The target is the putative FlgJ-like protein from Legionella.

Target sequence: MNVRPHPQFLELLFTARGKIFSVFNDVLGLHDTNHIAITRITEAGEILAFSSTPALEFNLFKDKLWSFDQMYTPSWFLSGKHSEWSTLYTPERYDELYYIKQIKHQYPIAYSLGTTIDGTNFIYSFASKGYSEHLHQVFREQIENIHQIGEYCVNRLSTLFPT

Starting minibinder sequence: SREALLKFLRKHLGDDYGHMMNEAIDHADSSEEGKEILKRLYKGFYKQALEESKKNPEFKKDFEDLLKDHPDIKEALVKASKEN

Folding the sequences together gives this model.
């Protein structure tokens, strides 16, 4: 399955900003998290994201970098794995992805978790602006906490996802 | 006009939206693909702004003032909302 942006990807970067802010504000700060994104990938392979850093999502789209990030490959996002972002960038475009996702936004520490809820694939992405053992530790030792935060966000945002 | 739009976005949606729109406008200045991307962002922004204006009086007033004071912004948003 090849993934592609949902037809409304760009338009929905503006969707329900107040609701999205309210949901993410409940979880930002936990485990020193400064950024969170909830990405849905449909059975058709269509990518849509609600993000506390919409410019990050926009720049991935604008610079056509998704296909070089293994996070958006079925072999990773269907696996139920979690990974530090930098381990997922292909060598071919590593510097570009690292700049766009991490340096530009000052996210030196960033992780994602792939999961499935009711047959729908979600990716939970978490990043910290400072060097912090807390985000490393929770992903390494307490991944269920990440599942709980992500599921909370998905449940609160469920009415905003288009069909 | 660009600065007024960015100030509005930063105030009501946050700094990240201001940065995103600024980069989109620069991209549109340099390519036809960038112009299409900007139209898609304008379409989403205008739809969200109309919906938010129904429930937030301060937002509504600032948005109406933005469009009144900057007819070029209004024209761009209206044009984008009519295209697929």
């Amino acid at each position: 399955m090849n993934v592609r942006p949902h037809p409304q990807f760009l338009e929905l970067l503006f969707t329900a900003r107040g609701k999205i802010f309210s949901v993410f504000n409940d979880v930002l700060g936990l485990h020193d998290t400064n950024h969170i994104a909830i990405t849905r990938i449909t059975e058709a392979g269509e990518i849509l994201a609600f993000s506390s850093t919409p410019a990050l999502e926009f720049n991935l789209f604008k610079d056509k970098l998704w296909s070089f990030d293994q996070m958006y490959t079925p072999s990773w996002f269907l696996s139920g794995k979690h990974s530090e972002w930098s381990t997922l960038y292909t060598p071919e475009r590593y510097d570009e992805l690292y700049y766009i996702k991490q340096i530009k936004h000052q996210y030196p520490i960033a992780y994602s978790l792939g999961t499935t809820i009711d047959g729908t694939n979600f990716i939970y992405s978490f990043a910290s602006k400072g060097y912090s053992e807390h985000l490393h530790q929770v992903f390494r030792e307490q991944i269920e906490n990440i599942h709980q935060i992500g599921e909370y966000c998905v449940n609160r945002l469920s009415t905003l996802f288009p069909t | 006009s660009r600065e007024a739009l960015l100030k509005f976005l930063r105030k009501h949606l946050g700094d990240d939206y201001g940065h995103m729109m600024n980069e989109a406008i620069d991209h549109a200045d340099s390519s036809e693909e960038g112009k299409e991307i900007l139209k898609r962002l304008y379409k989403g922004f205008y739809k969200q702004a109309l919906e938010e204006s129904k429930k937030n009086p301060e937002f509504k007033k600032d948005f109406e003032d933005l469009l009144k004071d900057h007819p070029d912004i209004k024209e761009a948003l209206v044009k984008a909302s009519k295209e697929n």

All structures and binding outcomes here come from computational prediction, not from measurement.

The first variant, p.Leu9Lys, sharply reduces predicted binding relative to the starting design. Leu9, in binder helix 1, only grazes target Phe14, and with lysine there the binder cannot be placed reliably. So slight a contact hardly explains the loss; a charge may instead disturb the binder's own hydrophobic packing.

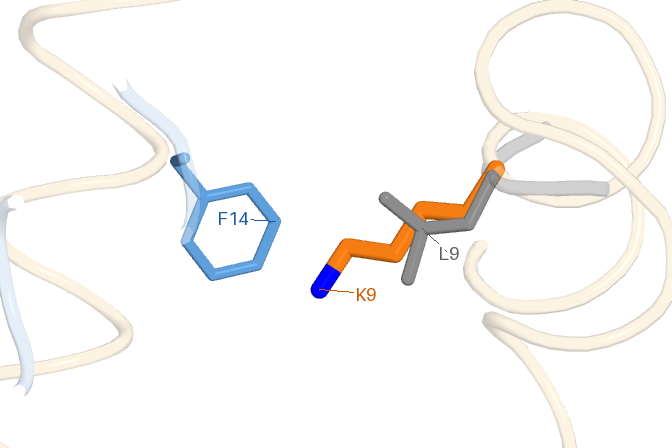
The p.Leu9Lys variant is laid onto the earlier pose near target Phe14, with the old side chain in gray, the new one in orange and the target residue in blue. Each close-up shows one of several predicted models, with close polar atoms joined by dashes; some don't hold up in repeat predictions, and the text doesn't count them.

Combining p.Leu9Trp, p.Glu23Arg and p.Leu41Met is computed to be strongly unfavorable. In the starting design, Glu23 of helix 2 forms a hydrogen bond with target Asn59 and a salt bridge with target Lys104, while Leu41 of helix 3 rests on target Leu10, Phe14 and Phe58. The variant yields no dependable binding mode. Charge repulsion at position 23 or crowding at position 9 could contribute, but neither is isolated.

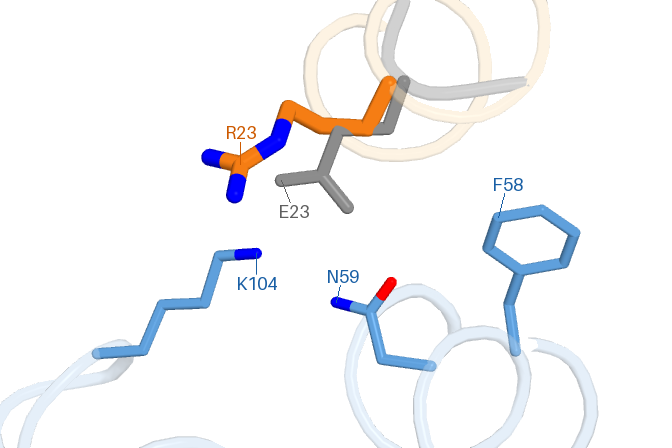
The p.Glu23Arg mutation is overlaid on the earlier pose beside target Phe58, Asn59 and Lys104.

With p.Glu23Ser, predicted binding is essentially unchanged. The short serine gives up both the hydrogen bond and the salt bridge, and only brushes target Phe58, Asn59 and Lys62. These polar interactions therefore appear dispensable. The starting design remains the current lead.

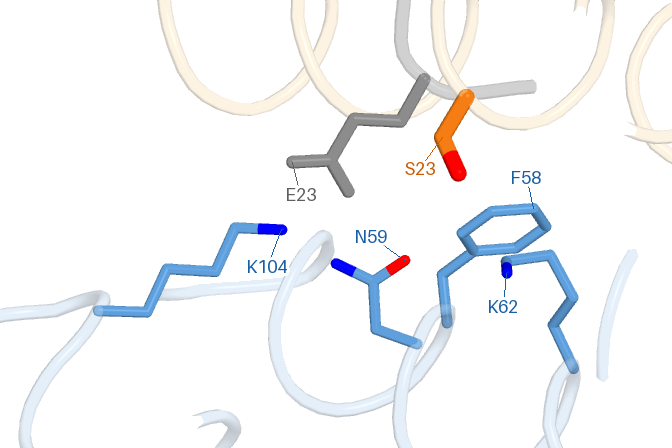
The p.Glu23Ser site is shown with target Phe58, Asn59, Lys62 and Lys104.

On its own, p.Leu41Met is computed to be about neutral and is not retained. Methionine keeps contact with target Phe14 and Phe58 but loses target Leu10, suggesting that another hydrophobic side chain of similar size serves adequately. This mutation alone does not reproduce the loss seen in the triple variant.

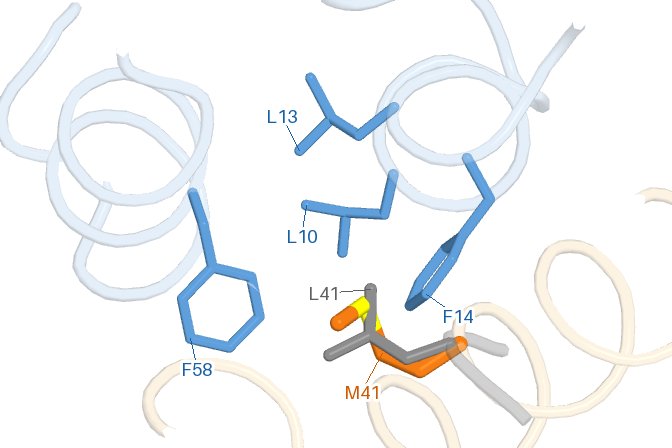
The p.Leu41Met site is shown with target Leu10, Leu13, Phe14 and Phe58.

Predicted affinity falls with p.Phe45Val. Both side chains reach target Phe14 from binder helix 3, but valine offers less surface, lacks an aromatic ring and suits helices less well. The contacts lost elsewhere, including that of binder Met21 with target Phe14, also disappear in the neutral p.Leu41Met variant, so the cost probably arises at position 45 itself.

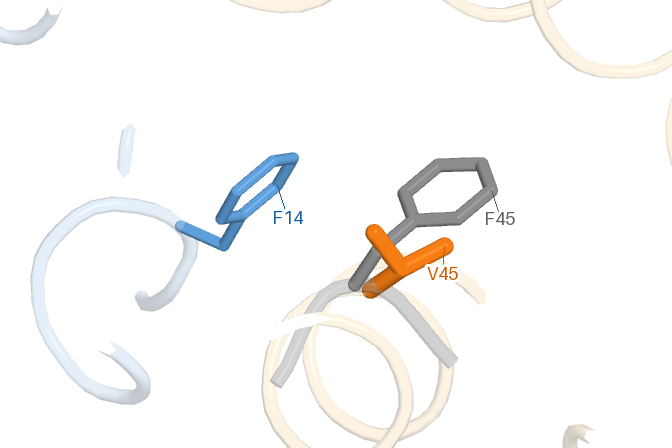
The p.Phe45Val mutation appears beside target Phe14.

The p.Met20Leu variant performs about as well as the current lead in silico and is set aside. Met20, in binder helix 2, spans target Leu13, Phe14, Pro54, Ala55 and Phe58. Leucine retains the contacts with Pro54, Ala55 and Phe58, which seems to be enough hydrophobic coverage here.

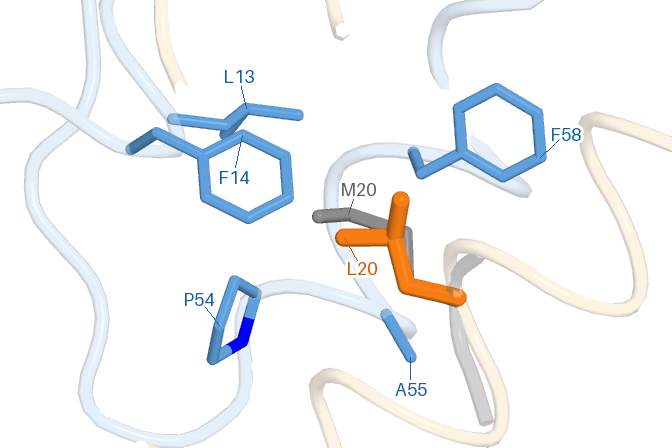
The p.Met20Leu site is shown among target Leu13, Phe14, Pro54, Ala55 and Phe58.

The charge reversal p.Lys43Glu has little effect on predicted affinity and is not kept. Lys43 of binder helix 3 lies against target Glu11, and glutamate brings a like charge close to that residue. Solvent exposure and side-chain flexibility may soften the repulsion.

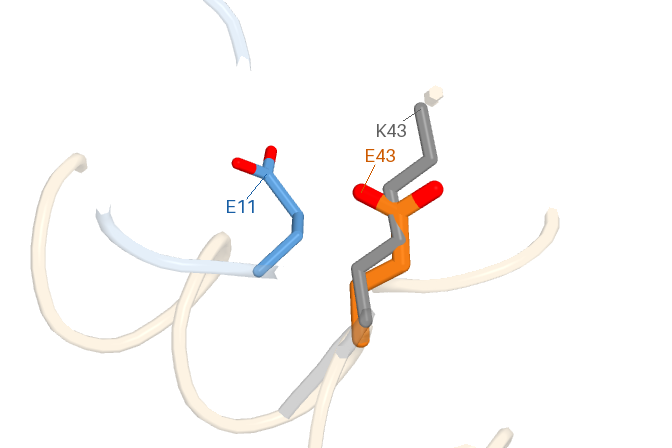
The p.Lys43Glu mutation appears beside target Glu11.

A variant carrying p.Leu9Val, p.Tyr17Ile and p.Lys43Asn underperforms the current lead in silico. Tyr17, in binder helix 2, lies against target Phe14, Arg17 and Pro54 and hydrogen-bonds to the backbone of target Leu13. Isoleucine preserves the packing but cannot form that bond. Binder Val9 and Asn43 make no lasting target contact, and binder Leu13 loses its backbone hydrogen bond to target Arg17, although binder Arg40 gains a salt bridge with target Glu11. Loss of the tyrosine hydroxyl is a plausible cause, but it cannot be separated from the other changes.

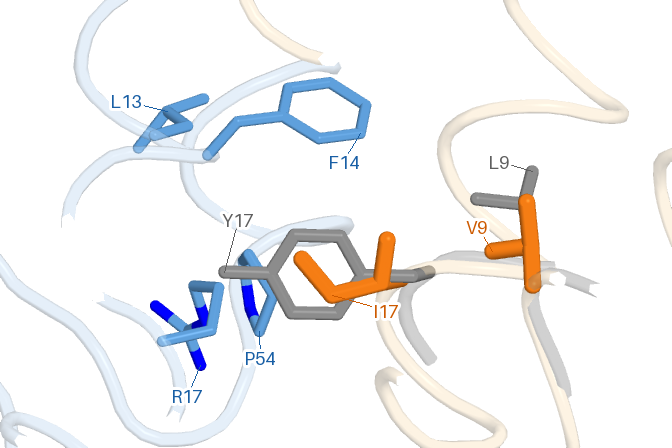
The p.Tyr17Ile and p.Leu9Val mutations are shown with target Leu13, Phe14, Arg17 and Pro54.

The p.Glu33Val mutation is expected to reduce affinity greatly. Glu33, in binder helix 3, forms a salt bridge with target Lys64, whereas valine makes no persistent contact with the target. Binder His27 also parts from target Lys62. The charge pair may anchor this edge of the interface, making it harder to spare than the one at binder position 23.

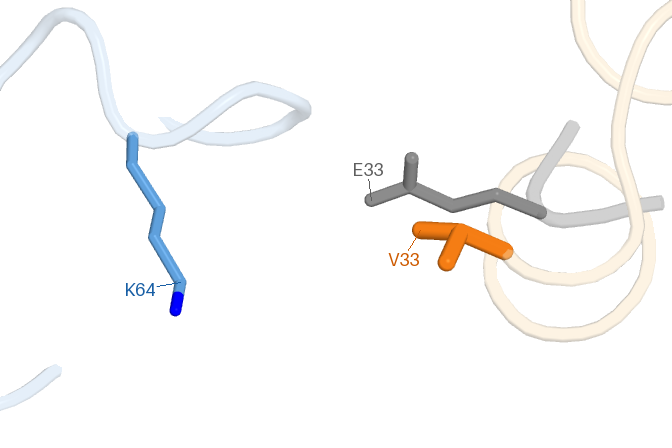
The p.Glu33Val site is shown with target Lys64.

Together, p.Ala24Tyr, p.Phe45His and p.Gln48Leu cause a steep fall in predicted affinity. In the current lead, Ala24 sits against target Phe58, Phe45 and Gln48 meet target Phe14, and Gln48 hydrogen-bonds to the backbone of target Ala16. No reliable complex emerges for the variant. Tyrosine may be too large for the alanine site and histidine too polar to replace phenylalanine, but the individual effects are unresolved.

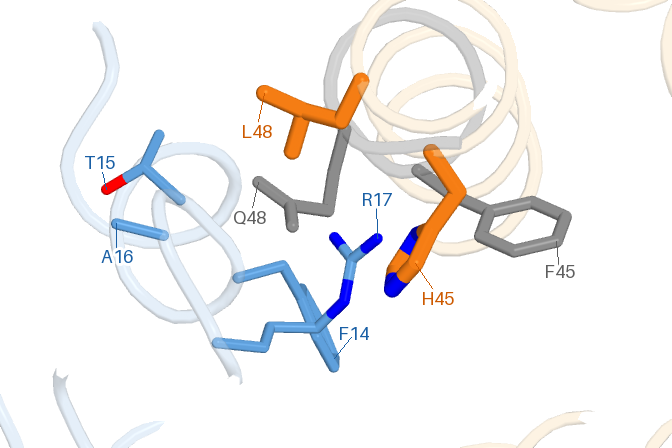
The p.Gln48Leu and p.Phe45His mutations are shown with target Phe14, Thr15, Ala16 and Arg17.

Predicted binding is about unchanged by p.Arg40Lys, so the starting design is still the current lead. At this helix 3 position, lysine preserves both the positive charge and the contact with target Leu10, which probably accounts for the tolerance.

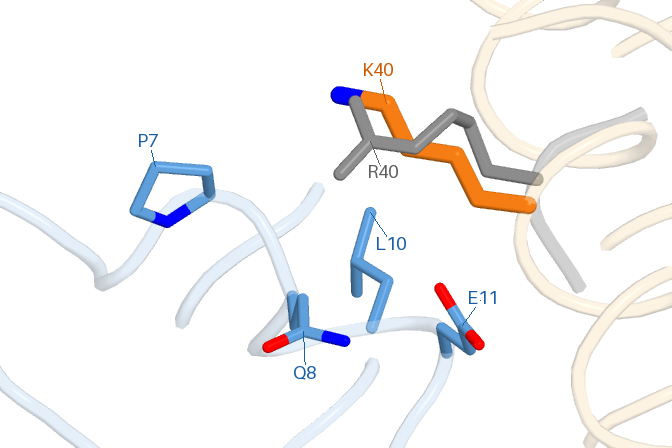
The p.Arg40Lys site is shown with target Pro7, Gln8, Leu10 and Glu11.

With p.His27Trp, predicted affinity rises. His27, in binder helix 2, contacts only target Lys62, while tryptophan also reaches target Phe58 and Phe61. The larger indole ring plausibly buries more of this aromatic patch. Elsewhere, binder Glu23 trades its hydrogen bond to target Asn59 for a salt bridge with target Lys62, and binder Lys47 and Gln48 gain contact with target Thr15. This variant becomes the current lead, and subsequent variants carry Trp27.

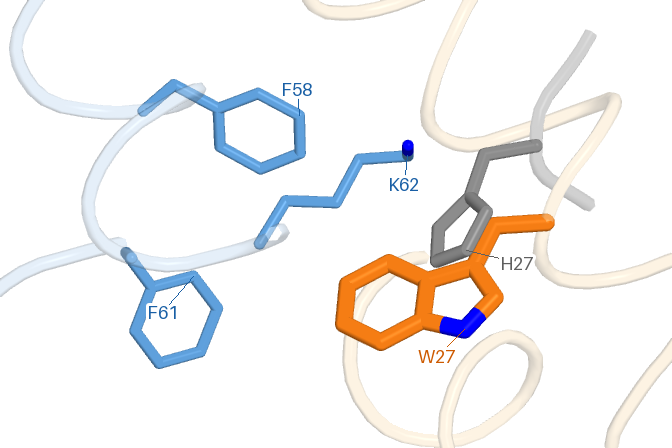
The p.His27Trp mutation appears with target Phe58, Phe61 and Lys62.

The p.Ile25Val mutation is roughly neutral in silico and is not adopted. Neither side chain at this helix 2 position engages the target consistently, which fits the lack of effect despite some reshuffling of contacts elsewhere.

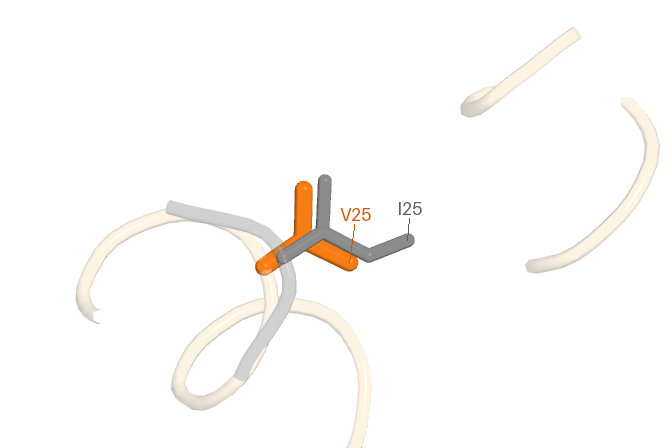
The p.Ile25Val site is shown, with no target residue near enough to be drawn.

The combination of p.Leu13Gln, p.Asp16Ile and p.His19Asn severely reduces predicted binding. In the current lead, Leu13 of helix 1 contacts target Phe14 and Arg17, with a backbone hydrogen bond to the latter. In binder helix 2, Asp16 lies against target Pro54 and Ala55 and hydrogen-bonds to the Ala55 backbone, while His19 makes only glancing contact. The variant has no trustworthy modelled pose. Exchanging polar and nonpolar character at positions 13 and 16 could mismatch both sites, although no single mutation can be blamed.

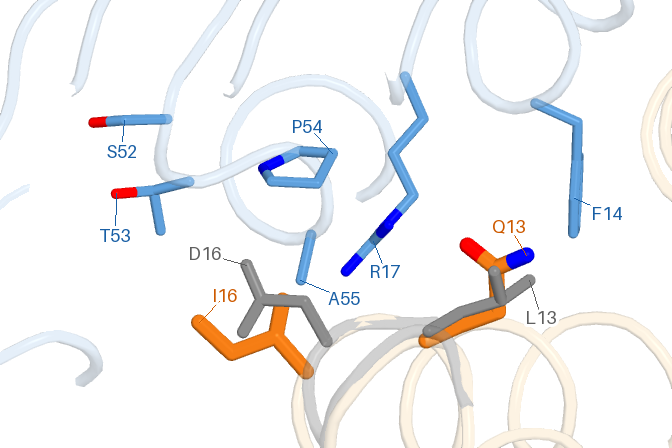
The p.Asp16Ile and p.Leu13Gln mutations are overlaid on the earlier pose near target Phe14, Arg17, Pro54 and Ala55.

The p.Ala24Pro variant underperforms by a wide margin in silico. Ala24 only skims target Phe58 in the current lead, whereas proline presses against target Phe14 and Phe58. The binder shifts, however: its Leu13 loses target Phe14 and the hydrogen bond to target Arg17, and its Asp16 loses target Pro54. Proline lacks a backbone amide hydrogen and probably distorts helix 2, outweighing the new contacts.

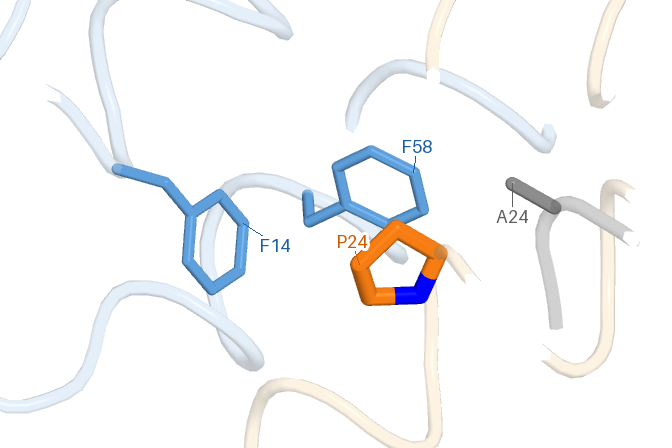
The p.Ala24Pro site is shown with target Phe14 and Phe58.

Introducing p.Arg40His leaves predicted affinity about level, and the current lead stands. Like arginine and lysine, histidine rests on target Leu10. Because it is usually uncharged, a positive charge seems unnecessary at this position.

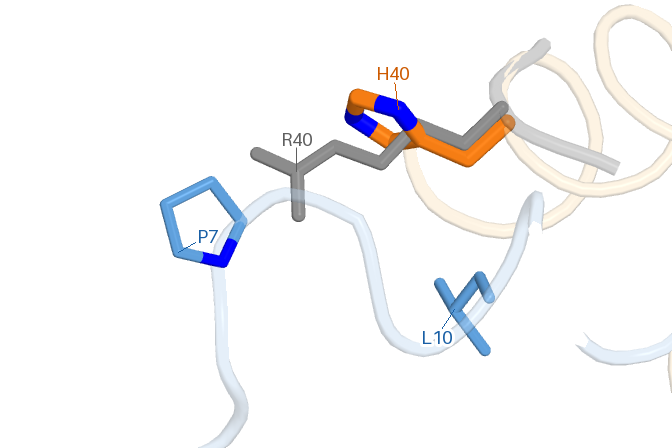
The p.Arg40His mutation appears beside target Pro7 and Leu10.

A variant carrying p.Leu13Tyr, p.Ile37Ala and p.Arg40Lys outperforms the current lead in silico and replaces it. Binder Tyr13 keeps the contacts with target Phe14 and Arg17, including the backbone hydrogen bond, and its ring may offer them a broader surface. In binder helix 3, Ile37 contacts target Leu10, Phe58 and Phe61, whereas alanine scarcely reaches Leu10 and Phe61; Lys40 stays on target Leu10. Binder Leu9 and Met20 now settle against target Phe14, and binder Glu23 loses its salt bridge with target Lys62. Since p.Arg40Lys alone is neutral in the starting design, the gain more likely involves position 13, position 37 or both, but neither is isolated.

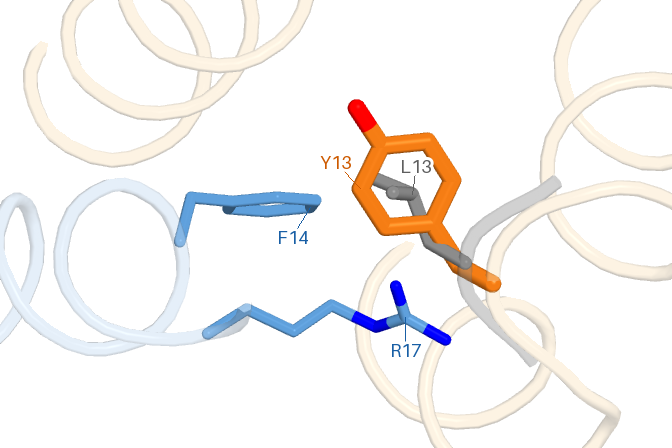
The p.Leu13Tyr site is shown with target Phe14 and Arg17.

The best design overall thus carries p.Leu13Tyr, p.His27Trp, p.Ile37Ala and p.Arg40Lys. Its predicted binding is greatly improved over that of the starting design, and its interface is modelled with confidence.

Final sequence: SREALLKFLRKHYGDDYGHMMNEAIDWADSSEEGKEALKKLYKGFYKQALEESKKNPEFKKDFEDLLKDHPDIKEALVKASKEN

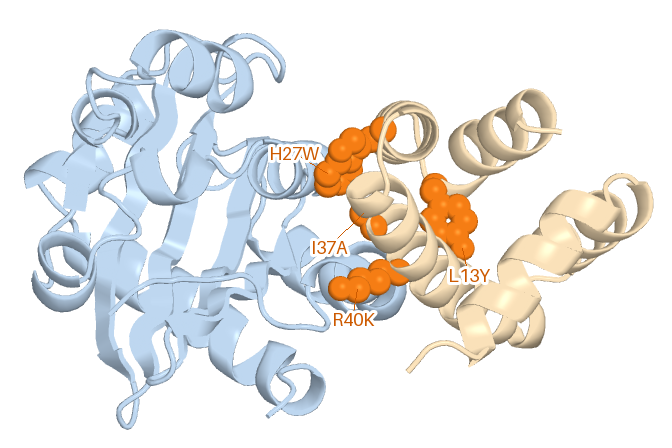
The whole final complex is shown with the target in pale blue, the binder in pale orange and the side chains that differ from the start as orange spheres.

For this target, the predictions favor a binder that covers target Phe14 and Phe58 with hydrophobic side chains and extends to target Phe61. The clearest preference is for tryptophan over histidine at binder position 27. Around target Phe14, phenylalanine is favored over valine at binder position 45, while support for binder Tyr13 and Tyr17 comes only from combined mutations. Binder positions 20 and 41 accept leucine or methionine, and position 37 can be as small as alanine in the final combination.

Among the binder's polar residues, the predictions favor keeping Glu33 opposite target Lys64 and, less certainly, Asp16 at the backbone of target Ala55. Binder positions 23, 40 and 43 tolerate the single mutations tried there. The changes to avoid in the binder are lysine at position 9, proline at position 24 and valine at position 33 or 45. Arginine at 23, tyrosine at 24 and glutamine at 13 also warrant caution, though each appears only within a combination computed to be unfavorable.